Antibody variants against a bacterial glycine cleavage system H protein

How does an antibody fit a surface where acidic, basic and nonpolar side chains lie close together? This site on the bacterial glycine cleavage system H protein mixes all three across its strands and loops, and any polar group that a binder buries needs a partner to replace the water it loses.

Target sequence: MMIDPDARYLKTHEWAKKDGNLIAVGLTAYAIEQLGDIVYLELPEVGRTLKQGDMFGVVESVKSASDMYAPVSGTVVQANAAACDNPDSLKQDPYGAGWLIKIDPSDIAELDGLMDAEAYRKFLETEA

Starting antibody Fv: VH: EVTLKESGPALVKPTQTLTLTCTFSGFSRGFDGLRAGWIRQPPGKALEWLANIHSMNRKDYNPSLKNRLTISKDTSKNQVVLTMTNMDPVDTATYYCARTKKLRIDVWGQGTMVTVSS VL: DIQMTQSPSSLSASVGDRVTITCLASEDVSDFLAWYQQKPGKAPKLLIYAADNLESGVPSRFSGSGSGTDYTLTISSLQPEDFATYYCQQLYSFPLTFGGGTKVEIK

The predicted pose of the binder on its target:
Amino acid sequence: MMIDPDARYLKTHEWAKKDGNLIAVGLTAYAIEQLGDIVYLELPEVGRTLKQGDMFGVVESVKSASDMYAPVSGTVVQANAAACDNPDSLKQDPYGAGWLIKIDPSDIAELDGLMDAEAYRKFLETEA
Amino acid sequence: EVTLKESGPALVKPTQTLTLTCTFSGFSRGFDGLRAGWIRQPPGKALEWLANIHSMNRKDYNPSLKNRLTISKDTSKNQVVLTMTNMDPVDTATYYCARTKKLRIDVWGQGTMVTVSS
Amino acid sequence: DIQMTQSPSSLSASVGDRVTITCLASEDVSDFLAWYQQKPGKAPKLLIYAADNLESGVPSRFSGSGSGTDYTLTISSLQPEDFATYYCQQLYSFPLTFGGGTKVEIK
Repeated sequence: MMIDPDARYLKTHEWAKKDGNLIAVGLTAYAIEQLGDIVYLELPEVGRTLKQGDMFGVVESVKSASDMYAPVSGTVVQANAAACDNPDSLKQDPYGAGWLIKIDPSDIAELDGLMDAEAYRKFLETEA
Repeated sequence: EVTLKESGPALVKPTQTLTLTCTFSGFSRGFDGLRAGWIRQPPGKALEWLANIHSMNRKDYNPSLKNRLTISKDTSKNQVVLTMTNMDPVDTATYYCARTKKLRIDVWGQGTMVTVSS
Repeated sequence: DIQMTQSPSSLSASVGDRVTITCLASEDVSDFLAWYQQKPGKAPKLLIYAADNLESGVPSRFSGSGSGTDYTLTISSLQPEDFATYYCQQLYSFPLTFGGGTKVEIK
């Protein structure tokens, strides 16, 4: 299972990674595999203010749908329109081109409270 | 179990604005939030989709009616509201609210009859 | 706009009969196709989504098939509670559109 060593993780299977002064957010390779064929992706408008744990979007596969939750507080400054146009493309590069939003963080220390890659790997083992 | 209820039957005069309210009951938090649509059915005729509102407040409207429709939600009251301006007798129909997903409409309200006449 | 043409518009059948209803889309809808049942004075009820997936709680005598532009709803052995009007809907592109309906009546 691919896990990016530079990312931080939520139990709900979102990742957060520094991207210059911004925080890039996406779904883990595990989450994408569990969803299967993704048919719909809804992302927030640029300028939306989020608090850590807020729902920021929705992902749907043929049989299921999941809310996606903000790993850190801040303002949405980018949303990946290409991912919305072709959601199944998230499978190809979950931690790179598969980013969903970029946040201008209001409290960067929140990132330190999230699981690192080793903690997330261990978390997935207990999920199996 | 989610159930939906439209506002009661309405009589509307031509040119007036119709306001319909859909109230969600049995609502679960998360993905089952206020994702809704409106569909109408003139007496004895087929179903016609009007509008959707999505979890993140994106809205889609039937383009033949776009200038007349506004959909909104009030999550504090578990309500979705449709307004339709400049009503005409041809708009007489049963109006349904519904919970919408990309691949289906999985919950329908019982419908409310709207009659447009002088 | 994607037009949905259902056939037949009505049919008469007996309990136990196998019933098929077809839905033709004017453009490829890529299995973004649902089927609903509506009884007089009642709201529609979801039967099938994504062309061939049975909604939870719907009897297994209902099935969906097809792809592209051509879709079919089948009732393998018609029951008294199945006399209703059936609608297909494409959810591929806006505006979302329904078929004209197929009324299934008791013979």

All structures and binding outcomes here are computed, and none comes from an assay. Antibody residues are marked VH or VL and numbered sequentially along each chain. Each variant is made from, and compared with, the running best, initially the starting design.

What happens with VH F31L, in CDR-H1?

Prediction: Binding is expected to stay about the same. Neither phenylalanine nor leucine makes a lasting contact with the target, which may be why the exchange matters little. The starting design remains the running best.

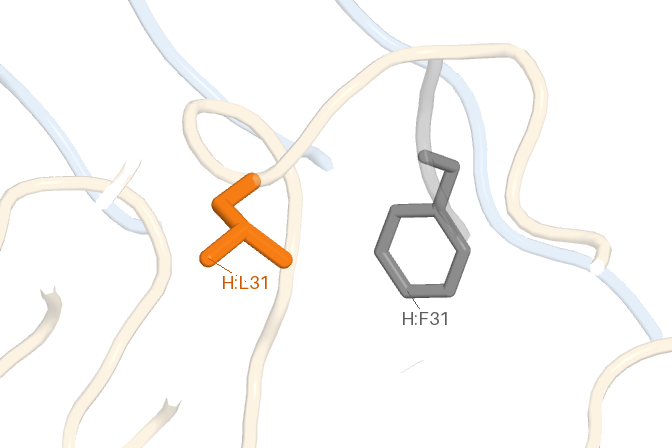
VH F31L is overlaid with the old side chain in gray and the new in orange; target residues, blue in other close-ups, are too distant to appear. Dashes in these pictures mark polar contacts in a single prediction; a bond that most other predictions lack is treated as absent in the text.

How does VH R35M, also in CDR-H1, affect binding?

Prediction: The variant is predicted to bind more weakly. The arginine forms a salt bridge with target E60, and the methionine variant cannot be placed reliably on the target. Losing the charge pair is a likely cause.

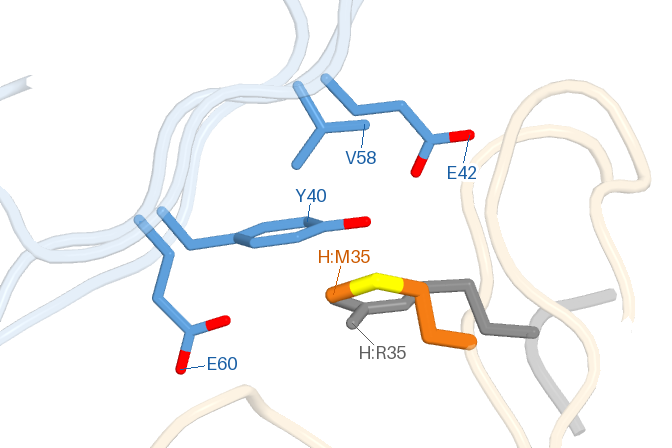
VH R35M is shown with target Y40, E42, V58 and E60.

What does VH K102N do in CDR-H3?

Prediction: It is predicted to diminish binding greatly. The lysine lies against target Y40, with a backbone hydrogen bond linking it to target E60. The variant yields no dependable complex, perhaps because asparagine lacks the long hydrocarbon stem that covers the tyrosine ring.

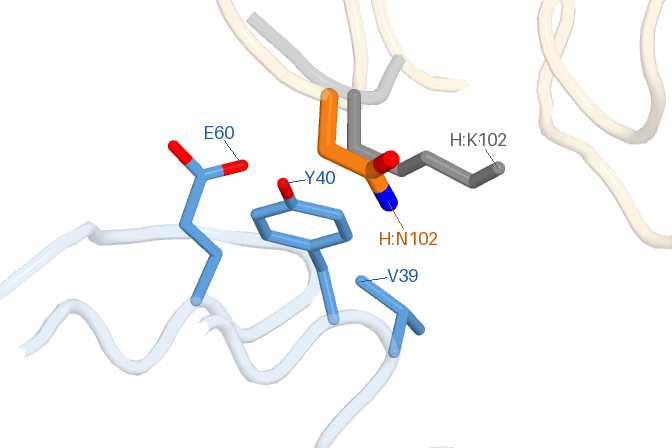
VH K102N is shown with target V39, Y40 and E60.

What follows when VH G30Y adds a ring to CDR-H1?

Prediction: The antibody is predicted to bind more weakly. Glycine has no stable target contact, and the variant's placement is uncertain, so contacts do not explain the result. Tyrosine may be too bulky here.

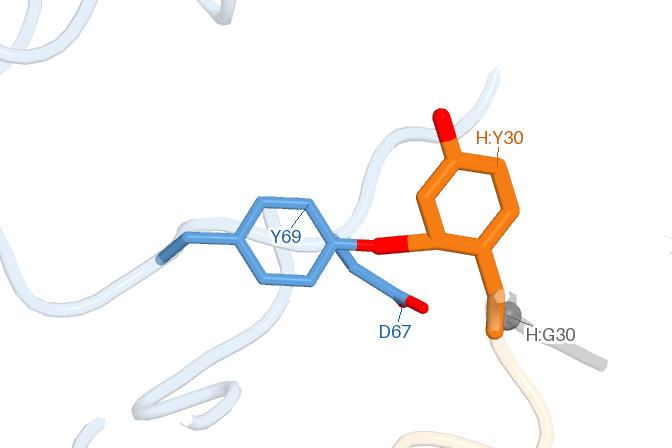
VH G30Y is shown with target D67 and Y69.

Does lengthening a CDR-H1 acid, with VH D32E, matter?

Prediction: The mutation is predicted to boost binding. Aspartate has no consistent partner, whereas glutamate forms a salt bridge with target R48 and rests against target M55. The extra methylene appears to supply the necessary reach. This variant becomes the running best.

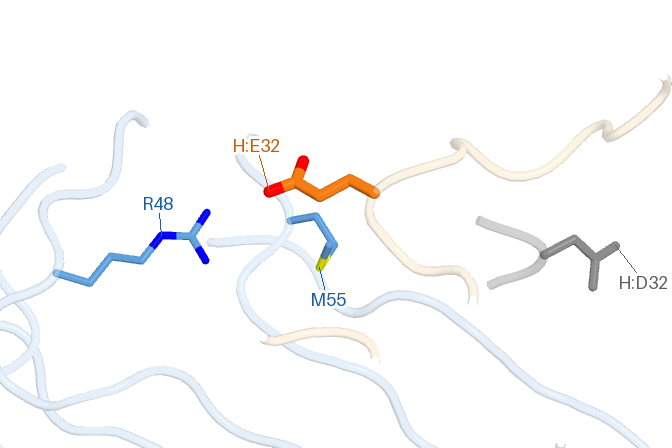
VH D32E is shown in overlay beside target R48 and M55.

How does VH G30H fare?

Prediction: It is predicted to bind more tightly and is carried forward alongside VH D32E. Histidine settles against target Y69, a contact glycine lacks. Its smaller ring may fit better than tyrosine's, although tyrosine was tried before VH E32 was present, so the comparison is imperfect.

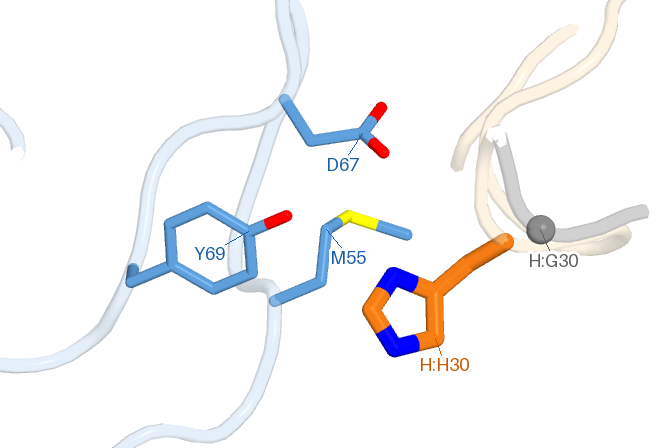
VH G30H is shown with target M55, D67 and Y69.

What is the effect of VH L103K, in CDR-H3?

Prediction: This variant is predicted to bind far more weakly. Leucine sits against target V39 and V62, while lysine leaves the binding arrangement unresolved. A charge beside these valines would probably lose water without gaining a partner.

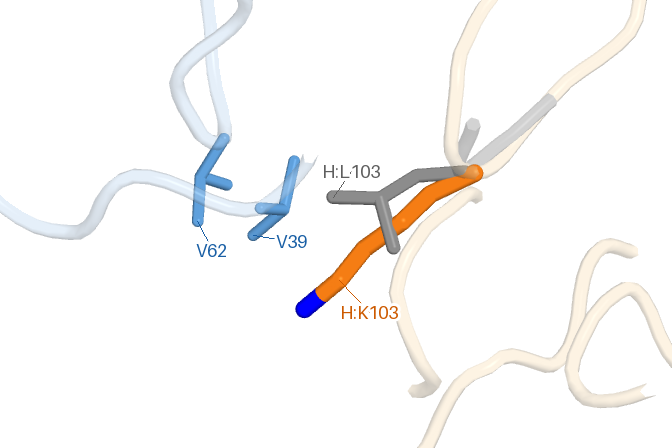
VH L103K is laid onto the earlier pose beside target V39 and V62.

What does VH H54R bring to CDR-H2?

Prediction: It is predicted to diminish binding sharply. Histidine only grazes target Y40 and E42, and arginine presses against E42 without forming a salt bridge. Elsewhere, VH S55 loses contact with target V58, VH M56 loses target M55, and VH R104 loses its hydrogen bond to the backbone of target V62. Accommodating the longer side chain seems to disturb the wider interface.

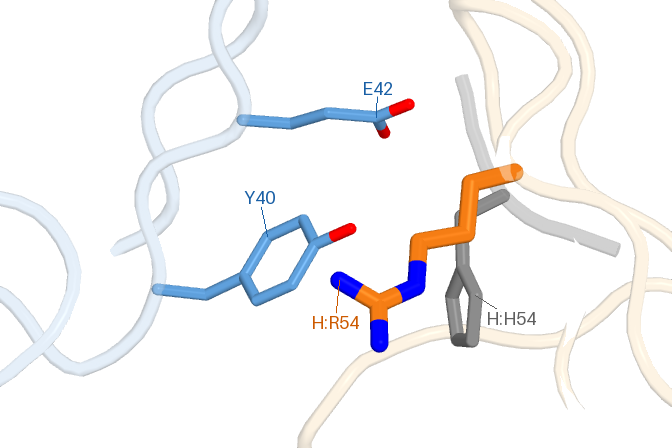
VH H54R is shown with target Y40 and E42.

And what of the neighboring mutation, VH S55M?

Prediction: The antibody is predicted to bind much more weakly. Serine fits against target V58 and shares a backbone hydrogen bond with target E42. No trustworthy pose emerges with methionine, whose bulk may prevent such a close approach to the strands.

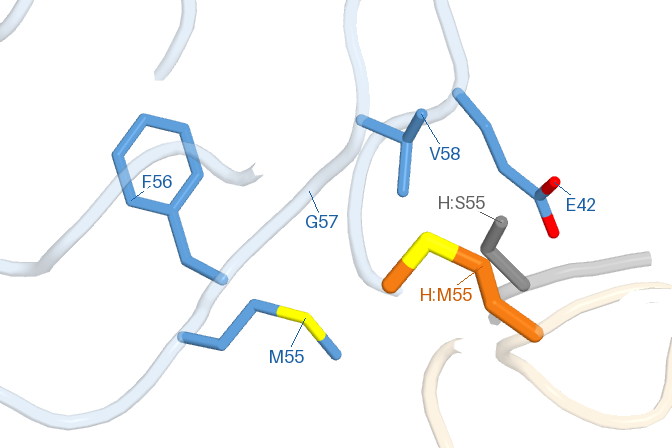
VH S55M is shown with target E42, M55, F56, G57 and V58.

How does binding respond to VH L103T?

Prediction: Threonine is predicted to boost binding, and it joins the running best. It gives up leucine's contact with target V39 but still touches target V62 and adds a hydrogen bond to that residue's backbone. VL F32 now meets target V39, and VL Y49 meets target K63. The small, neutral side chain plausibly helps both through its hydroxyl and by letting VL approach.

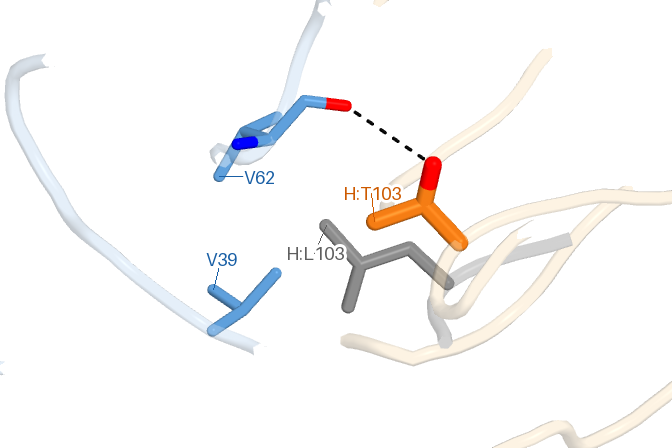
VH L103T is shown with target V39 and V62.

What comes of VH R29H, in CDR-H1?

Prediction: The variant is predicted to bind more weakly. Arginine lies against target A65 and forms a salt bridge with target D67, which histidine merely brushes. VH H54 gains a hydrogen bond to target Y40, but VH R35 loses its packing against target E60. Histidine is probably too short and too seldom charged to replace arginine.

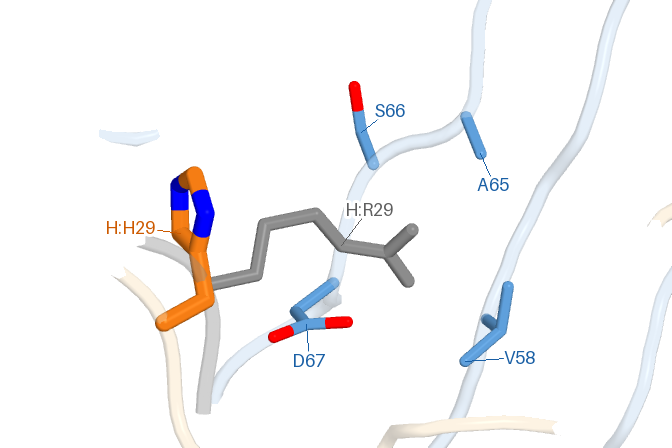
VH R29H is shown with target V58, A65, S66 and D67.

How does VH R104Y, in CDR-H3, compare?

Prediction: It is predicted to diminish binding. Arginine hydrogen-bonds to the backbone of both target V62 and K63. Tyrosine engages only K63, through packing and hydrogen bonds to its backbone and side chain. This suggests that spanning the loop's backbone is worth more than extra contact with one lysine.

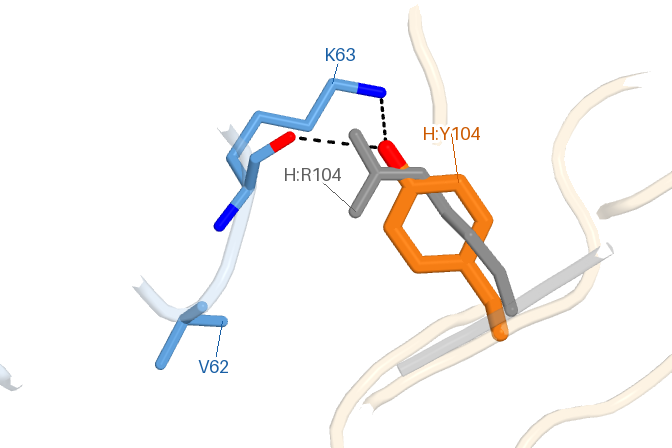
VH R104Y is shown with target V62 and K63.

What happens with VH R29M?

Prediction: The antibody is predicted to bind far more weakly. Methionine keeps neither the salt bridge to target D67 nor the contact with target A65, and both VH R35 and VH K101 stop packing against target E60. A long side chain without charge apparently does not suffice.

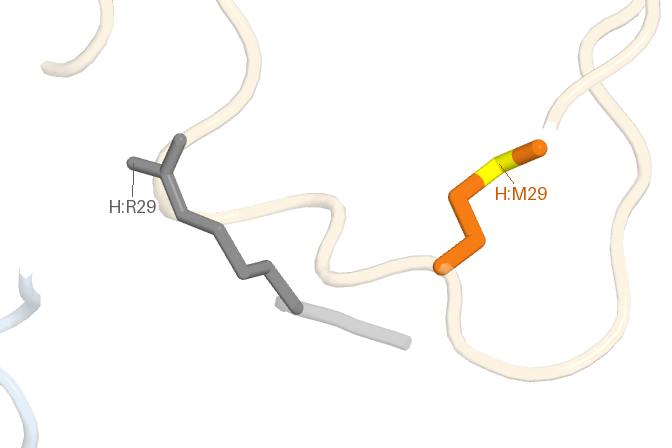
VH R29M is shown in overlay, with no target residue near enough to draw.

What does VH E32D do in the present background?

Prediction: Restoring aspartate is predicted to diminish binding, so glutamate stays. The salt bridge to target R48 disappears, leaving only glancing contact with target M55 and D67. VH H54 gains a hydrogen bond to target Y40, but VH R29 and VH R35 lose their packing against target A65 and E60, respectively. Reach again appears to matter.

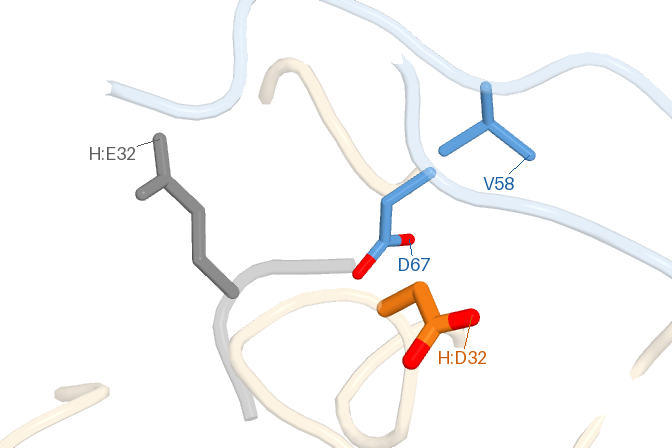
VH E32D is shown in overlay beside target V58 and D67.

The overall best design carries VH G30H/D32E/L103T. It is predicted to bind far more tightly than the start, and its interface is modelled with confidence.

Final sequence: VH: EVTLKESGPALVKPTQTLTLTCTFSGFSRHFEGLRAGWIRQPPGKALEWLANIHSMNRKDYNPSLKNRLTISKDTSKNQVVLTMTNMDPVDTATYYCARTKKTRIDVWGQGTMVTVSS VL: DIQMTQSPSSLSASVGDRVTITCLASEDVSDFLAWYQQKPGKAPKLLIYAADNLESGVPSRFSGSGSGTDYTLTISSLQPEDFATYYCQQLYSFPLTFGGGTKVEIK

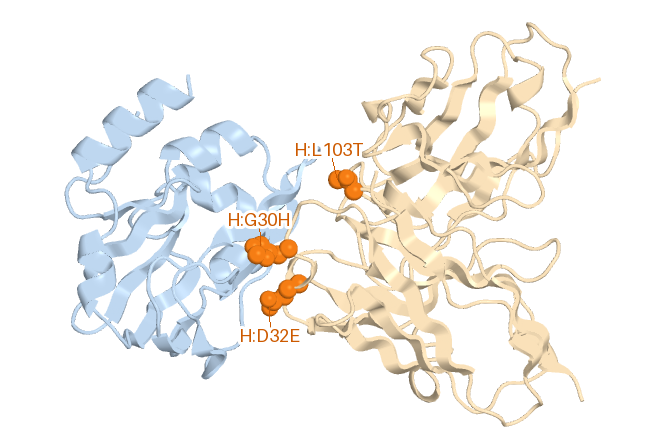
The final complex shows the target in pale blue and the antibody in pale orange, with the side chains of VH G30H/D32E/L103T as orange spheres.

Against this target, the predictions favor long charged side chains that reach opposite charges: VH R29 to target D67, VH E32 to target R48, and VH R35 to target E60. Nearby, the compact ring of VH H30 suits target Y69. In CDR-H2, they favor a small residue at VH 55, while VH M56, never varied here, spreads across target residues 42 to 44 and 55 to 57. In CDR-H3, they favor the long stem of VH K102 against target V39 and Y40, with VH T103 and VH R104 hydrogen-bonding to the backbone of the target's V62–K63 loop. They disfavor shortening or neutralizing the salt-bridge partners, arginine at VH 54, methionine at VH 55, asparagine at VH 102, lysine at VH 103, and tyrosine at VH 30 or VH 104.